# Mutating a minibinder against proteic killer suppression protein

The target is proteic killer suppression protein.

Target sequence: MEIHFRDEYLEELAENKKFTGKPKFPEEVVIAYKKRIFQVKGAKGTQDLRQIKSLHFEKLKEKKFKDKYSIRLNKAYRLIFEIGKDDRLEIMIIEEINNHYA

Starting binder: EEFRRRYGLSPAILERLERFRREAEERGIRVSVDRERRRERRIGSKADFIEAFDAFKRSGKPTGNQEFFVLDFKDYLVDNLGIDVYQ

Here is the predicted structure of the unmutated complex.
Amino acid sequence: MEIHFRDEYLEELAENKKFTGKPKFPEEVVIAYKKRIFQVKGAKGTQDLRQIKSLHFEKLKEKKFKDKYSIRLNKAYRLIFEIGKDDRLEIMIIEEINNHYA
Amino acid sequence: EEFRRRYGLSPAILERLERFRREAEERGIRVSVDRERRRERRIGSKADFIEAFDAFKRSGKPTGNQEFFVLDFKDYLVDNLGIDVYQ
């Protein structure tokens, strides 16, 4: 799938750029994020992602996350995104890494 | 130690793998095989952990990226063995 980013920091993380600043997330979360990006890039669409149990791909039910989805990074963190479409192609639009559930 | 000798893993990856093994042992991570049988499988014992890791190594699920190796194993446990290590 094609991936677009709404957060510059998350885009830089996905591109494996070196950081000289203070990390925003634990190392294990950053590693998981990078792997999930790798997996999404290799997927044909959201149907592929839904079949991977470890991702816990789900549509978020909270009103503040209307039309947003998540996949799990670890016990505490998840990646929040939207799904856009260009013709018949699905695009993942990365929003944030979230540490908490409401 | 035995993982290093058996699998040729770097010290950094071995430490992360051993940390995961200790967490699994401490939490008593279990697999429910529901339906007709109510049995649990664990990866908390060293023997069970090694067995699961050997199955992972044979599965072709490692991505080849050394940075992801321990995460690949965790994902394998969830995806293939039904062991939810992320709870």

All structures and changes in binding described here come from computation, with nothing measured at the bench.

## Design 1: D72->L

In helix 5 of the binder, D72 forms a salt bridge with the target's K35. Replacing it with leucine is expected to hurt badly. The mutant cannot be placed on the target with any certainty, so its contacts are unknown, but leucine has no charge to offer a lysine, which may be the cause. The starting binder remains the working design.

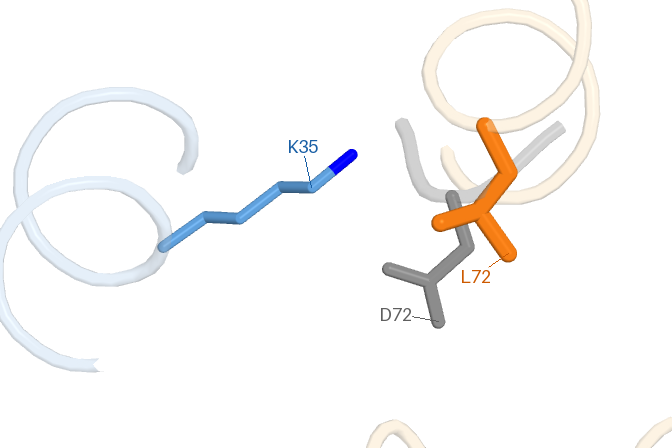
D72->L beside target K35, with the old side chain in gray, the new one in orange and the target in blue. In every panel, a dashed line is a polar contact in that particular model; the discussion ignores those that don't recur across predictions.

## Design 2: L71->E

The neighboring binder residue, L71, rests against the target's A32 and K35. Glutamate in its place is expected to help. E71 lies against target I31 and A32 and forms no salt bridge, so the gain may reflect a general attraction to the positive patch around K35 and R36. L71->E joins the working design.

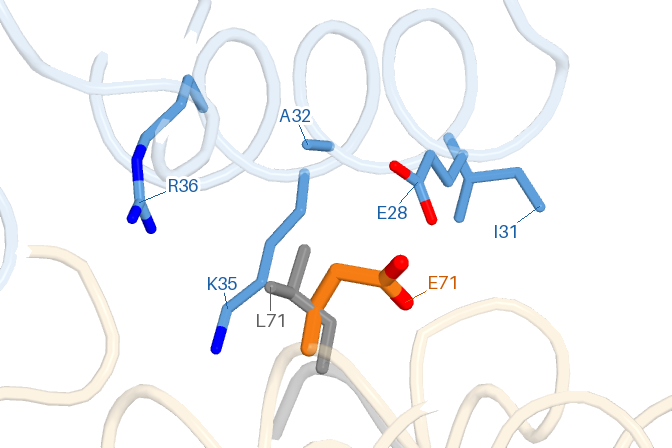
L71->E with target E28, I31, A32, K35 and R36.

## Design 3: R16->I

R16, in binder helix 2, only grazes the target's E28 and I31. The change to isoleucine is expected to hurt. I16 has no lasting contact with the target, and binder F68 and E71 both lose their hold on target I31. The arginine may help position these residues, or favor the nearby negative charge of E28. R16 stays.

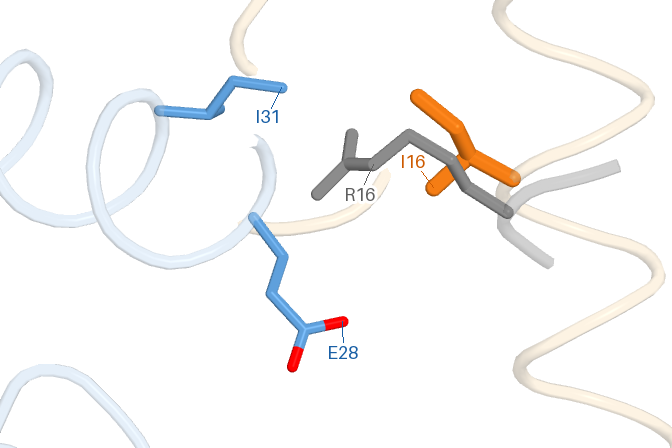
R16->I near target E28 and I31.

## Design 4: L14->A

This mutation trims L14, a helix 2 residue with no stable target contact, to alanine. It is expected to help, and the working design now carries both L71->E and L14->A. A14 does not engage the target either, so the contacts leave the gain unexplained.

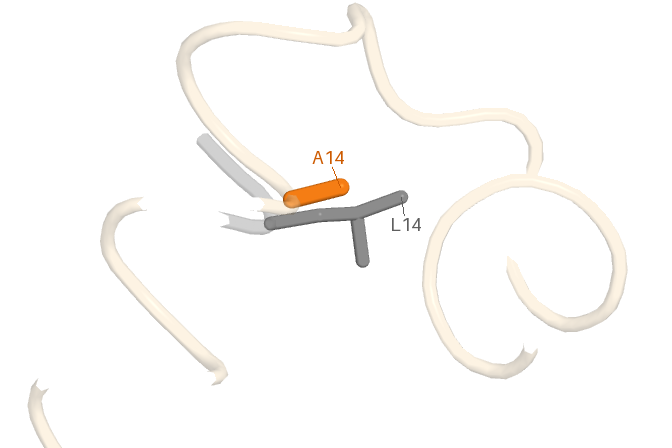
L14->A, with no target residue close enough to show.

## Design 5: D79->Q

Farther along binder helix 5, D79 hydrogen bonds to the backbone of target K53 and S54, and also to the side chain of S54, against which it sits. Glutamine here is expected to hurt severely. Q79 touches target I52 and K53 and keeps the K53 backbone bond, but loses the bonds to S54. A short carboxylate probably fits this site better than a longer, neutral amide, and D79 is kept.

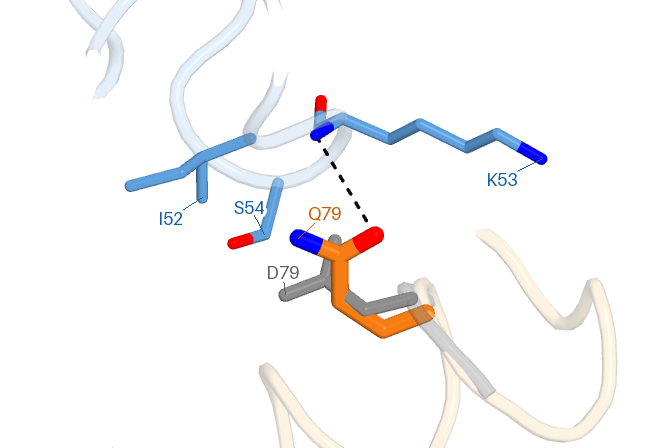
D79->Q with target I52, K53 and S54.

## Design 6: D75->Y

D75, also in helix 5, forms salt bridges with the target's K35 and R36 and leans on S54. Swapping it for tyrosine is expected to hurt a great deal. The ring lies against target K35, R36, Q39 and S54, but the salt bridges vanish, and binder T63 parts from target F38. Extra surface contact apparently cannot replace charge pairing, and the mutation is dropped.

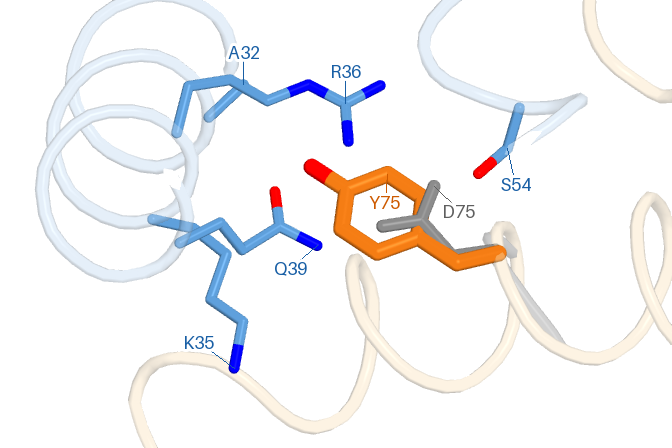
D75->Y among target A32, K35, R36, Q39 and S54.

## Design 7: D75->S

The same aspartate, partner to target K35 and R36, now becomes a small, polar serine. This is expected to hurt, though less than tyrosine. S75 only brushes target K35 and S54. Binder E71 reaches K35 and takes up a salt bridge with R36, while F68 and E71 leave target I31 and D79 sits less closely on S54. The substitute bridge seems insufficient to cover the loss, so D75 remains.

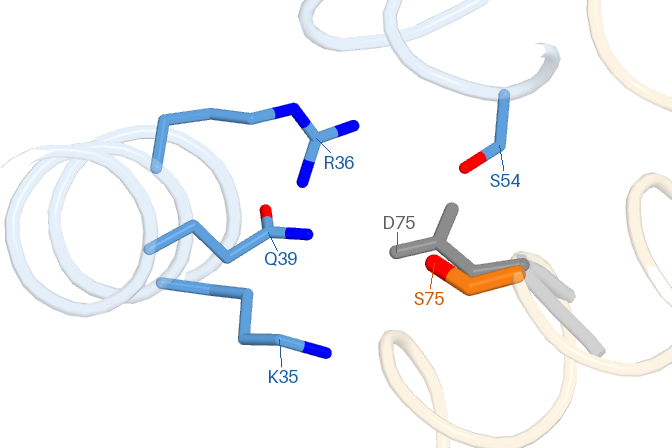
D75->S with target K35, R36, Q39 and S54.

## Design 8: F68->I

In the working design, the ring of F68 in helix 5 spreads across target I31, K34 and K35. An isoleucine there is expected to hurt. I68 reaches only I31, and binder T63 loses target F38, although binder R27 settles against target K75. The broad ring likely covers the lysines' hydrocarbon stems in a way that a smaller, branched side chain cannot. F68 is retained.

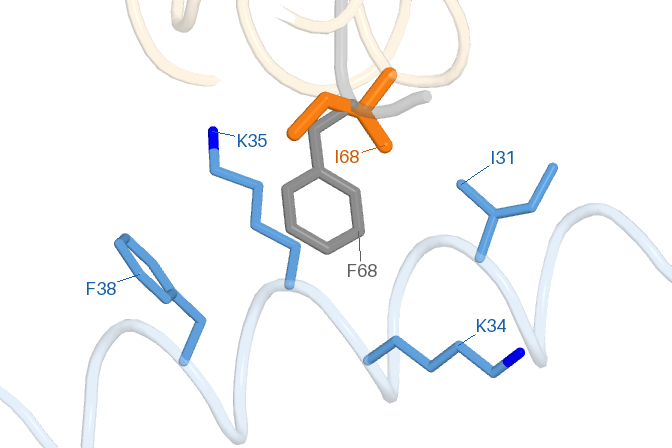
F68->I facing target I31, K34, K35 and F38.

## Design 9: D84->S

D84 lies in a binder loop and makes no persistent contact with the target. Mutating it to serine is expected to hurt, so the working design is unchanged. S84 likewise finds no partner, and elsewhere binder R19 gains a salt bridge with target E28. These contacts do not account for the setback.

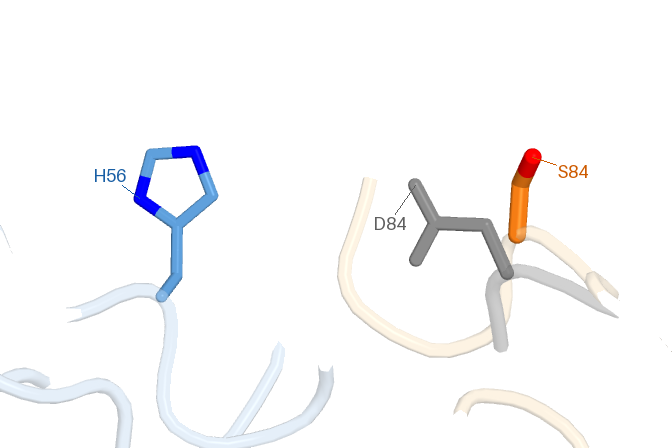
D84->S near target H56.

## Design 10: R27->F

Since L71->E, R27 in binder helix 2 has been close to the target's K75, another positive charge. Phenylalanine at this position is expected to hurt. The like-charge pairing disappears, but F27 makes no dependable contact with the target. Relieving repulsion would ordinarily be favorable, so the reason is unclear. The working design keeps R27.

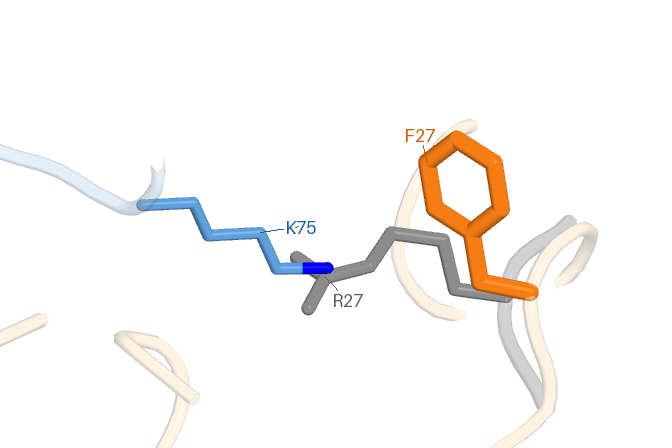
R27->F beside target K75.

## Design 11: D84->Y

Back in the binder loop, D84, which has no regular target partner, becomes tyrosine. The mutation is expected to hurt heavily and is set aside. Y84 just skims target K53, and binder F68 loses target I31. Since serine also fares poorly, the negative charge may matter at a distance from this basic surface, with tyrosine's bulk adding a further cost.

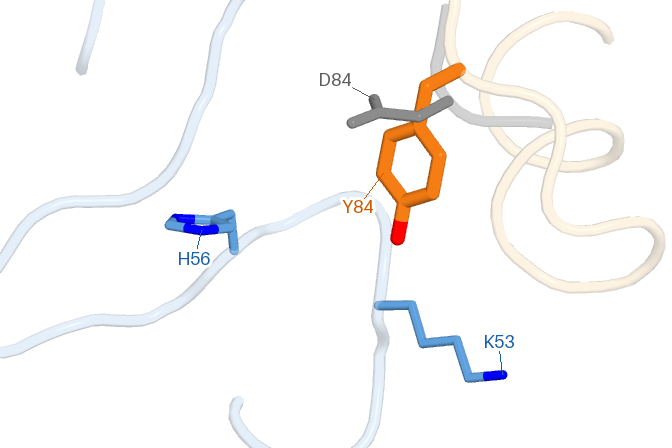
D84->Y with target K53 and H56.

## Design 12: V78->S

V78 in binder helix 5 nestles against target K53 and S54. Serine is expected neither to help nor to hurt appreciably. S78 keeps only the S54 contact. Meanwhile binder D84 hydrogen bonds to target H56, and binder Y86 leaves target R72 to touch S54 and hydrogen bond to R36. These gains and losses may cancel, and the mutation is not carried forward.

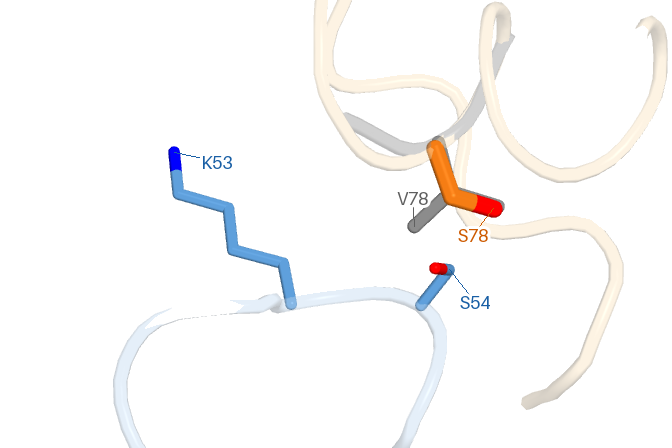
V78->S next to target K53 and S54.

## Design 13: D72->Y

Tyrosine now replaces binder D72, the helix 5 residue salt bridged to target K35. It is expected to hurt sharply. Y72 still lies against K35 but cannot pair with its charge, and binder T63 comes away from target F38. As with leucine, the missing carboxylate is the likely problem. D72 stays in place.

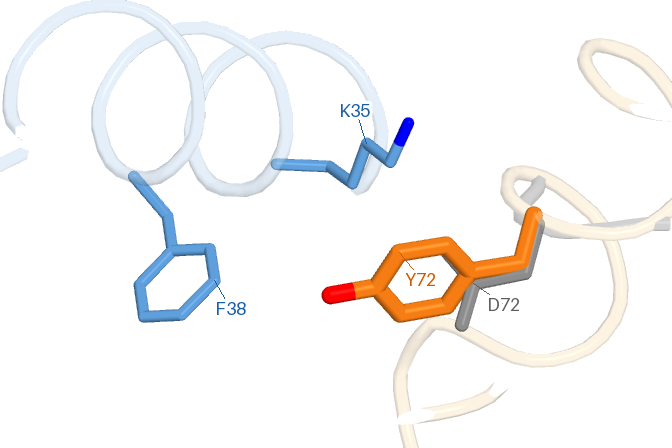
D72->Y with target K35 and F38.

## Design 14: D75->G

Glycine takes the place of binder D75, which bridges to target K35 and R36 and touches S54. This design is expected to hurt binding greatly and is discarded. G75 hardly reaches S54. Target R36 gains a salt bridge from binder E71 and a hydrogen bond from binder Y86, but E71 leaves target I31 and D79 no longer presses on S54. Lost charge fits all the mutations at position 75, and glycine may also loosen the helix.

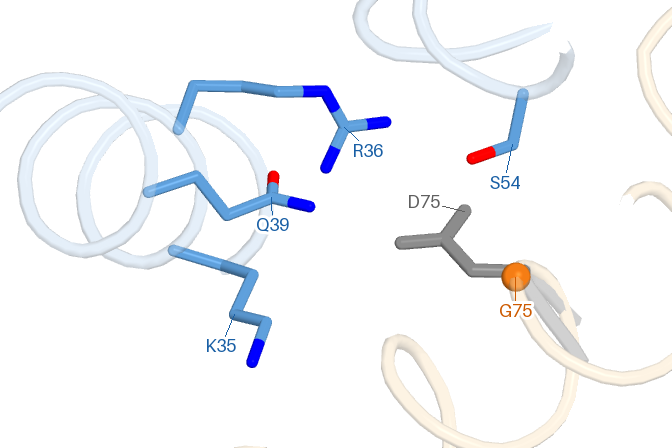
D75->G amid target K35, R36, Q39 and S54.

## Design 15: D79->M

Binder D79, hydrogen bonded to target K53 and S54, is changed to methionine. The exchange is expected to hurt. M79 lies along target I52, K53 and S54 without any hydrogen bond. Binder D75, D84 and Y86 gain hydrogen bonds to target S54, H56 and R36 respectively, while T63 loses target F38 and Y86 loses target R72. The new bonds may explain why methionine costs less than glutamine, but the working design retains aspartate.

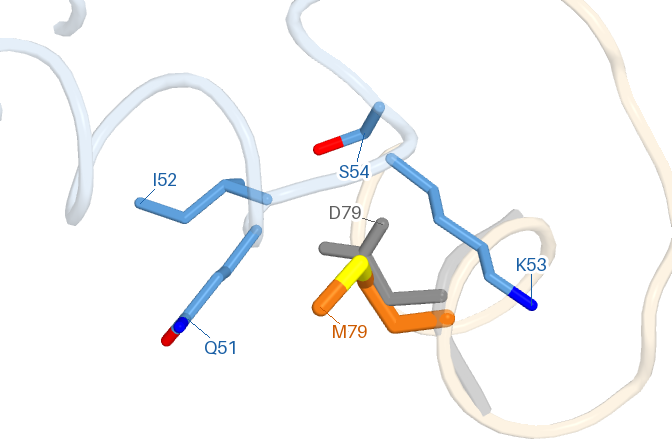
D79->M alongside target Q51, I52, K53 and S54.

## Design 16: E1->N

E1, in the loop at the binder's N terminus, has no sustained contact with the target. Turning it into asparagine is expected to help. N1 also stays off the interface, while binder Y86 gains a contact with target S54. How the terminal change would produce that shift is not evident. E1->N is added to the working design.

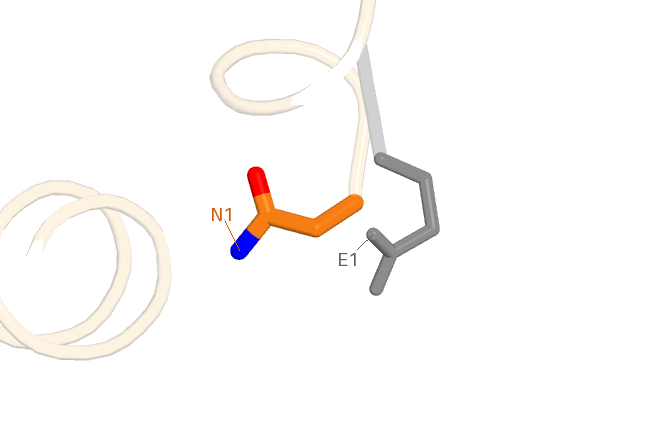
E1->N, with no target residue within drawing range.

## Design 17: D72->N

Asparagine, similar in shape to aspartate, replaces binder D72 opposite its salt bridge partner, target K35. Even this mutation is expected to hurt badly, and it is not kept. N72 hydrogen bonds to K35, but binder T63 loses target F38, and binder E67 and F68 lose target I31. Together with leucine and tyrosine, this suggests that the position needs the charge itself.

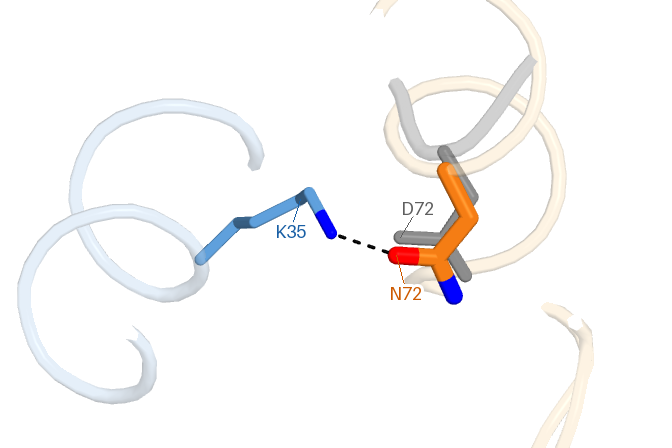
D72->N opposite target K35.

## The final design: E1->N, L14->A and L71->E

Design 16, carrying these three mutations, is the best overall. It is predicted to bind far better than the starting binder, and its interface is modelled with confidence.

Final binder: NEFRRRYGLSPAIAERLERFRREAEERGIRVSVDRERRRERRIGSKADFIEAFDAFKRSGKPTGNQEFFVEDFKDYLVDNLGIDVYQ

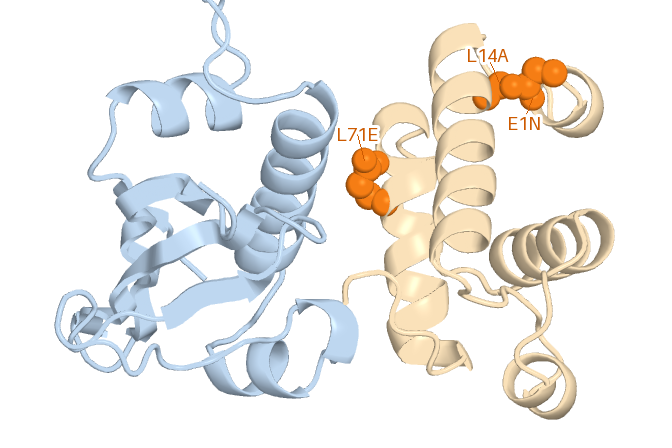
The final complex, with the target in pale blue, the binder in pale orange and the side chains changed by E1->N, L14->A and L71->E as orange spheres.

## What this target wants from a binder

The predictions favor an acidic face on binder helix 5, set against the target's K35 and R36. Aspartates at 72 and 75 supply the salt bridges, and glutamate is preferred over leucine at 71. Position 79 favors an aspartate that can hydrogen bond to the target's K53 and S54. Position 68 favors a broad aromatic ring spanning target I31, K34 and K35, whereas 78 accepts either valine or serine.

Around this core, binder T63 meets target F38, E67 meets I31, R19 pairs with E28, and Y86 rests on S54, R72 and N74, though none of these binder positions is tested directly. The predictions also prefer N1, A14, R16, R27 and D84 in the binder, for reasons the contacts do not settle.

Above all, the predictions argue against neutral replacements for binder D72, D75 and D79, whether bulky, small or polar, and against trading their salt bridges and hydrogen bonds for nonpolar contact.